The target is the HTH-type transcriptional regulator LrpC: MAPAAELDSVDLEILRLLQNDARITNKELAAAVRIAPSTCLDRVARLRSIGVVLGQTIRVDPERLGRPLDALISLRIQPHRRELVDPFVTHVLGLPETRALYNLAGPDDYLVHVSTAGAGDLQRLVLDAFASRDEVSRVHTTLIFQQWAGGPLLPPGAAPPTSGGRTSGSRSGGRVDTE

The starting design is a 64-residue minibinder: SEESRQKVNELFLEFVEEALSATENGEIVEDKKALLLDDDDYTIYSRMYTVNGYRFALVIIDIH

A model of the two together, with the target as the first chain:
């Protein structure tokens, strides 16, 4: 049974608010969803206990950390070298440039999101960390010129944010015009 | 070979720098495809294009 079938509208609004601002206090959260602070605390604890809330993190700007060049690297593993997959996964996750690693069902076997210091760093990474390995037969590098975070993740069919008649454009902060 | 590997290094870097420069300068690239190298050790393709105002740049290295 999926936990999503047991979430009510208050749980969904808590999840929406926490995903937008993890620094929101329990008092503020309770007020926003119109429940007692003790009830809100219990709800958040339950969402953690059932595994819906995995944790809290911060987002960082790779460019301001000296890693302005992001790329997606798709990798094909030679069929007869599949025994090297576990060491390969460990290798990739050990690289400081790695932001995420995905095992794919498509023609390539893995997709790696990396953040690098620039073209020379990306070249070194691709050639020295990936293309040099015996198990790798193809390296497909796609540069990322822009990236955006998606909004809060909710169960399918969850109602959109409640502010009727309002439309939101892509921009930082502040009020948006509505139509 | 070492000679082929050195060619791959140079071509990869040249393409990435070209793509970064085009993006920084706001250059419109409709669709530019190239076979950069095809030797006994490597085949390298590149592509740069724009769709709906978004730029894409990629390089593929096939290792033989």

The site on LrpC combines a helix spanning Ala119 to Ala131, a strand from Ser137 to Leu143, Leu69 on another strand, and the loop residues Val136, Phe145 and Gln146. Every structure and effect on binding here is a computational prediction, not a measurement. Each variant is made from, and compared with, the best design so far.

What does Arg55Leu do in the binder's third strand?

Prediction: Predicted affinity is far higher, and the substitution is kept. The starting design has no reliable placement on LrpC, whereas this variant docks with Leu55 against the target's Phe145. Leucine probably suits that aromatic surface better than a long, charged arginine.

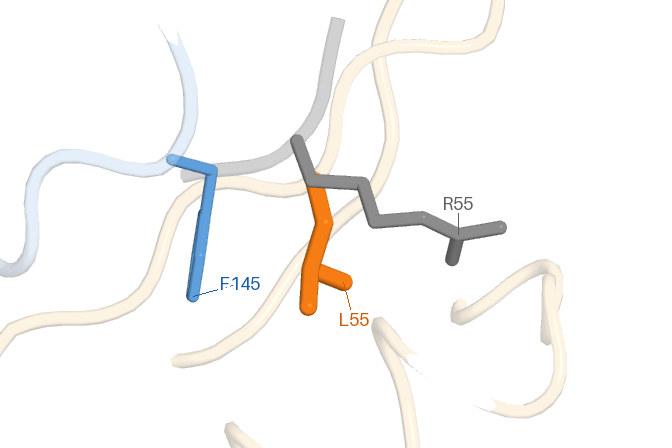
Arg55Leu beside target Phe145, with the old side chain gray, the new one orange and the target blue. Each close-up shows one of several predicted models, with close polar atoms joined by dashes; the discussion ignores those that don't recur across predictions.

How does Ile63Thr fare, farther along that strand?

Prediction: It is predicted to be very damaging and is dropped. Ile63 rests against the target's Ala131, Val136 and Ser137 and pairs with the Ser137 backbone. With threonine, the binding mode becomes uncertain, perhaps because a smaller, polar side chain covers this patch poorly.

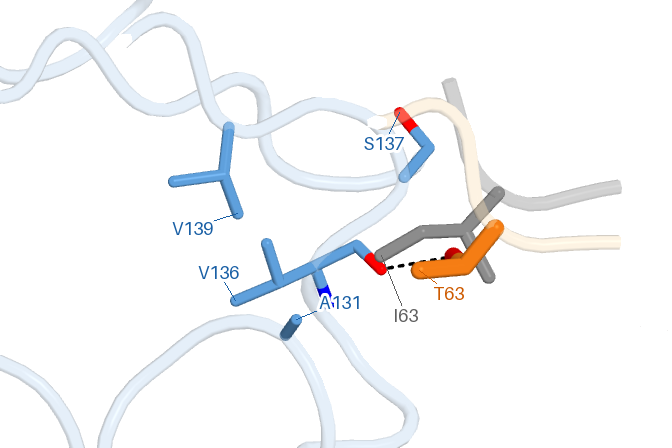
Ile63Thr with target Ala131, Val136, Ser137 and Val139.

What about Asn9Lys, in the binder's first helix?

Prediction: Predicted binding is improved, so Lys9 stays. Both residues make a backbone hydrogen bond to the target's Gln123 and touch Leu127. The binder's Phe12 now also reaches Leu127, so the benefit may lie in how the helix settles.

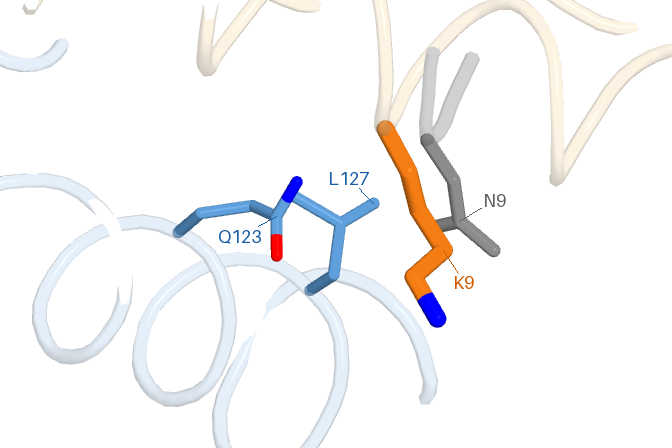
Asn9Lys with target Gln123 and Leu127.

Does reversing a charge on that helix, with Glu24Lys, matter?

Prediction: Predicted binding is essentially unchanged, and Glu24 remains. Neither side chain makes a lasting contact with LrpC, which probably explains the indifference.

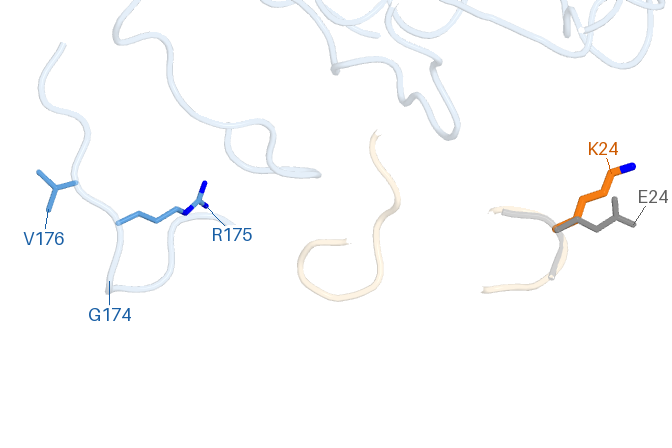
Glu24Lys with target Gly174, Arg175 and Val176.

What follows from Val16Ala, midway along the helix?

Prediction: The variant is far inferior by the score and is set aside. Val16 nestles against Ala119 and Leu122 on the target's helix, while the alanine variant cannot be placed reliably. Alanine is probably too short to fill the space between the helices.

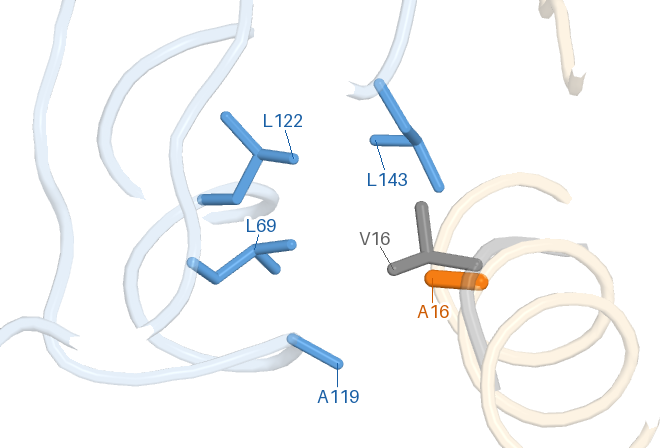
Val16Ala laid onto the earlier design's pose, with target Leu69, Ala119, Leu122 and Leu143.

What if Lys9Ile in the helix accompanies Ile63Trp in the strand?

Prediction: Predicted affinity is much lower, and neither is kept. Lys9 meets the target's Gln123 and Leu127, and Ile63 the patch around Val136, but the variant has no dependable pose. Tryptophan may be too bulky, or isoleucine less comfortable in the helix; their effects cannot be separated.

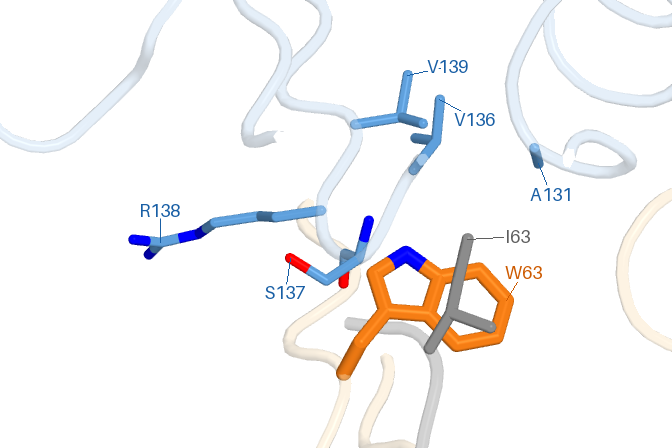
Ile63Trp laid onto the earlier design's pose, with target Ala131 and Val136 through Val139.

How do Glu17Ile and Thr23Tyr act together on the first helix?

Prediction: The pair is predicted to be advantageous, and both carry forward. Position 17 only grazes the target's Ala119, before and after. Tyr23 keeps threonine's contact with the target's Phe145 and adds a hydrogen bond to its backbone, while the binder's Val8 loses touch with target Leu127. The new bond may help, but neither substitution is tested alone.

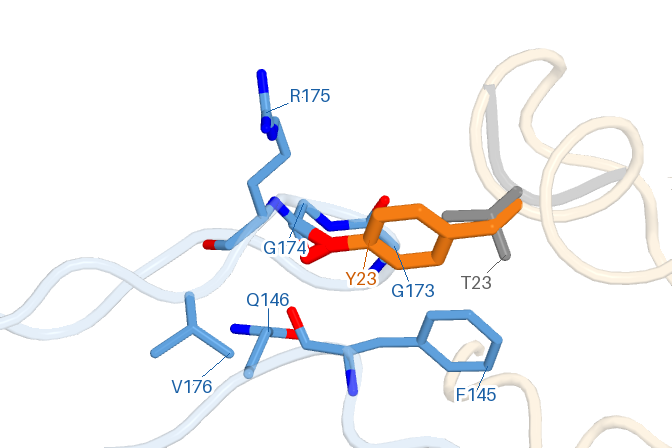
Thr23Tyr with target Phe145, Gln146 and Gly173 through Val176.

Back on the third strand, what does Asp62Leu bring?

Prediction: Predicted binding is sharply reduced, so Asp62 stays. Aspartate forms a salt bridge with the target's Arg138, and with leucine no convincing complex emerges. Losing that charge pairing is the likely cause.

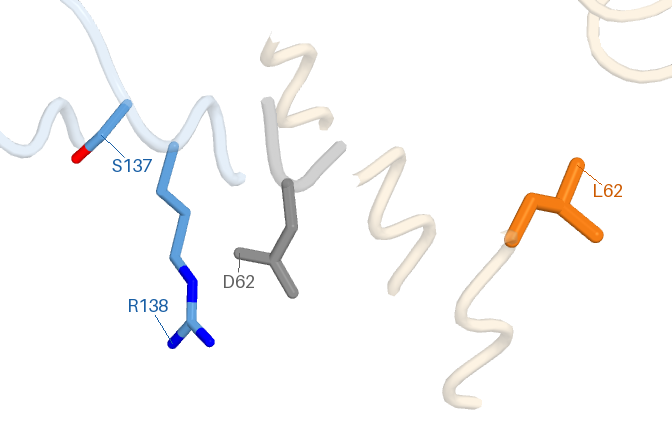
Asp62Leu laid onto the earlier design's pose, with target Ser137 and Arg138.

How does the middle of this strand respond to Val59Phe?

Prediction: The variant is inferior by the score and is discarded. Backbone pairing with the target's Thr141 survives, but the binder's Leu13, Val16 and Leu58 lose their respective contacts with target Gln123, Leu122 and Thr142. The larger side chain may nudge the binder out of its seat.

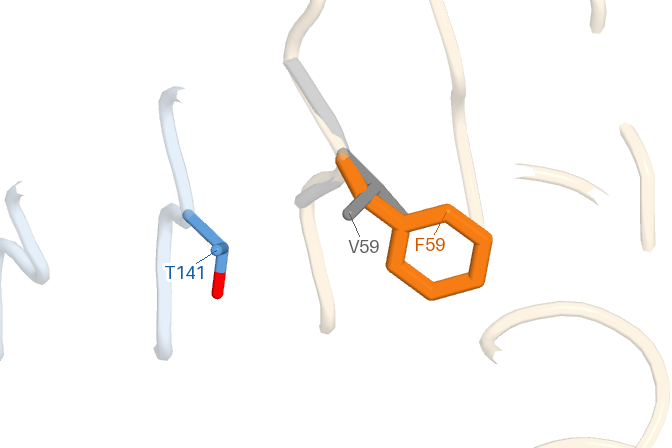
Val59Phe with target Thr141.

What happens when Phe12Trp in the helix joins Ile63His in the strand?

Prediction: Together they are predicted to be severely damaging, and both are dropped. Trp12 retains phenylalanine's contacts with the target's Leu122, Gln123 and Val126 but loses Leu127 and Thr141. His63 holds on to target Ser137 but loses Ala131 and Val136. The binder's Val16 also shifts from target Leu122 to Leu143. Hydrophobic packing seems to suffer at both substituted positions, so either could be responsible.

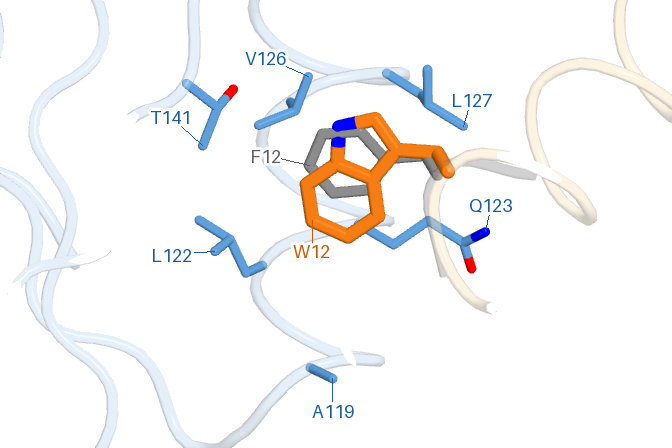
Phe12Trp with target Ala119, Leu122, Gln123, Val126, Leu127 and Thr141.

And the neighbouring strand substitutions Ile60Lys and Ile61Glu?

Prediction: Predicted affinity is far lower, so both isoleucines remain. Ile60 lies against the target's Arg138 and His140, and Ile61 pairs with the Val139 backbone; the variant finds no trustworthy placement. Lysine may repel Arg138, or glutamate may carry charge into a nonpolar region, though neither effect is isolated.

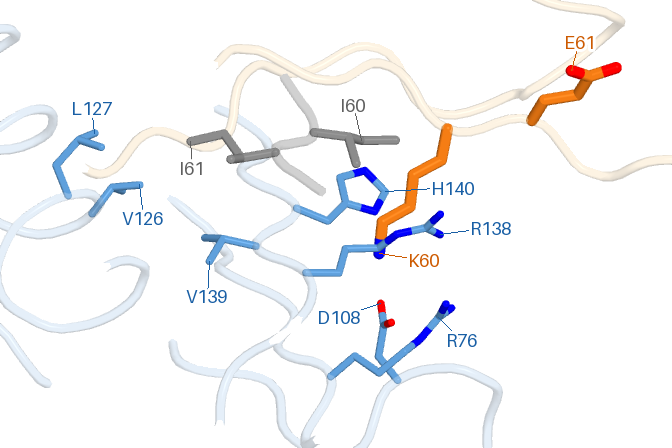
Ile60Lys and Ile61Glu laid onto the earlier design's pose, with target residues including Val126, Leu127, Arg138, Val139 and His140.

What comes of combining Tyr23Ile in the helix with Ala57Trp in the strand?

Prediction: By the score this variant is greatly inferior, and it goes no further. Tyr23 and Ala57 both touch the target's Phe145, and Ala57 also contacts Leu143 and pairs with its backbone. After the change, the docking is uncertain. Crowding by tryptophan and loss of the tyrosine are both plausible causes.

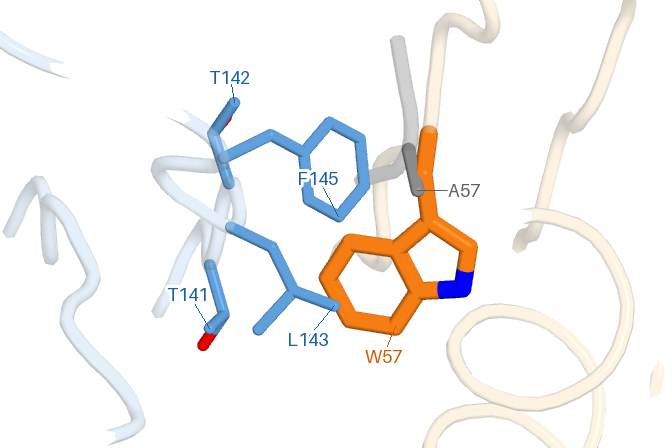
Ala57Trp with target Thr141, Thr142, Leu143 and Phe145.

What is the effect of Leu58Glu, also in the third strand?

Prediction: It is superior by the score and becomes the best design so far. Leucine touches the target's His140 and Thr142; glutamate gives up Thr142 but keeps His140 and hydrogen-bonds to it. A polar partner seems to suit this histidine, even though the binder's Phe12 loses contact with target Leu127.

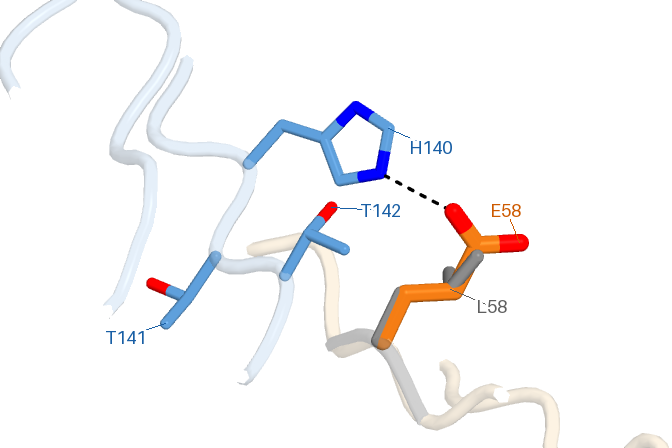
Leu58Glu with target His140, Thr141 and Thr142.

How does the first helix take Glu10Ile?

Prediction: The substitution is predicted to be tolerated, with no clear gain, and is not adopted. Either residue merely brushes the target's Gln123, so this position probably contributes little to the interface.

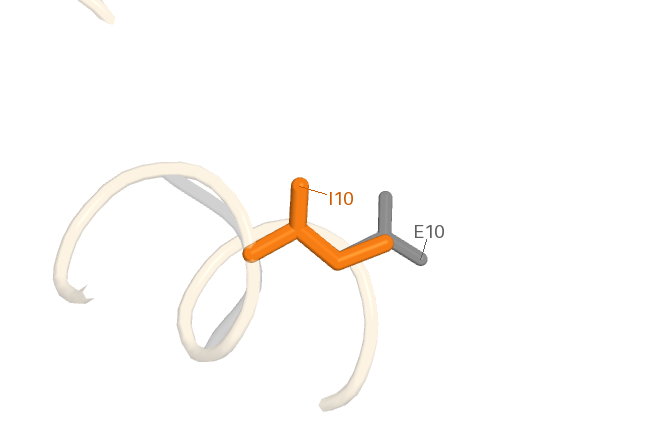
Glu10Ile, with no target residue near enough to be drawn.

What does Val59Lys do in the third strand?

Prediction: Predicted binding is greatly reduced, and Val59 is retained. The backbone bond to the target's Thr141 persists, but the binder's Arg5 loses its hydrogen bond to target Leu127, and Leu13 and Val16 part from target Gln123 and Leu122. As with phenylalanine, a longer side chain may displace the helix, and charge could add a further penalty.

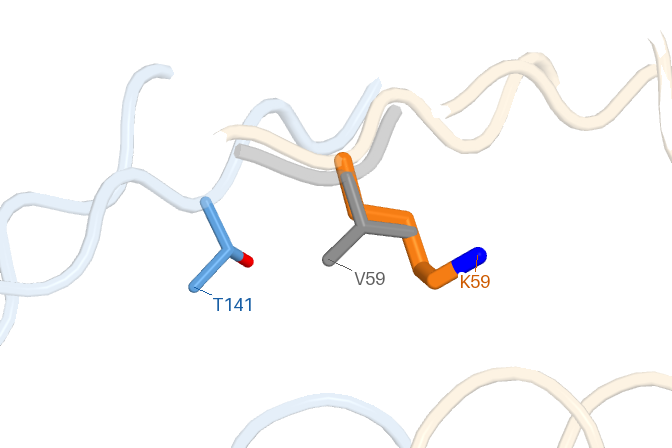
Val59Lys with target Thr141.

The best design overall, far superior to the start by the score, carries Asn9Lys, Glu17Ile, Thr23Tyr, Arg55Leu and Leu58Glu: SEESRQKVKELFLEFVIEALSAYENGEIVEDKKALLLDDDDYTIYSRMYTVNGYLFAEVIIDIH

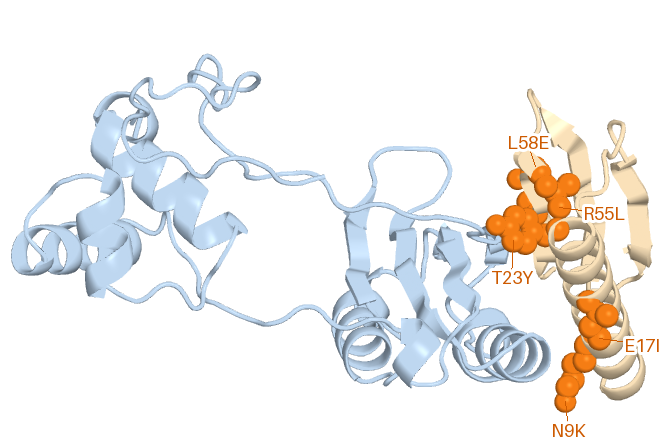
The final complex, with the target pale blue, the binder pale orange and side chains that differ from the start as orange spheres.

What, then, does LrpC want from a binder? The predictions favor a strand that pairs with its own, joining the backbones of binder Ala57, Val59, Ile61 and Ile63 to target Leu143, Thr141, Val139 and Ser137. They favor compact valine at 59, hydrophobic isoleucine at 63, and acids where a partner is available: Glu58 for target His140 and Asp62 for target Arg138, with Ile60 lying against both partners.

Alongside, they favor a helix whose nonpolar Phe12, Leu13 and Val16 cover the target's helix, with Leu20 on target Leu69, Lys9 against Gln123 and Leu127, and Arg5 bridging to Asp128. The target's Phe145 is best met by the binder's nonpolar Leu55, joined by Tyr23, which in the final model touches it without the hydrogen bond.

The predictions argue against arginine at binder position 55, shrinking 16 or 63, enlarging or charging 59, and removing the acid at 62. Tryptophan at 12, 57 or 63 and charges at 60 and 61 also look unfavorable, though that evidence comes only from paired substitutions.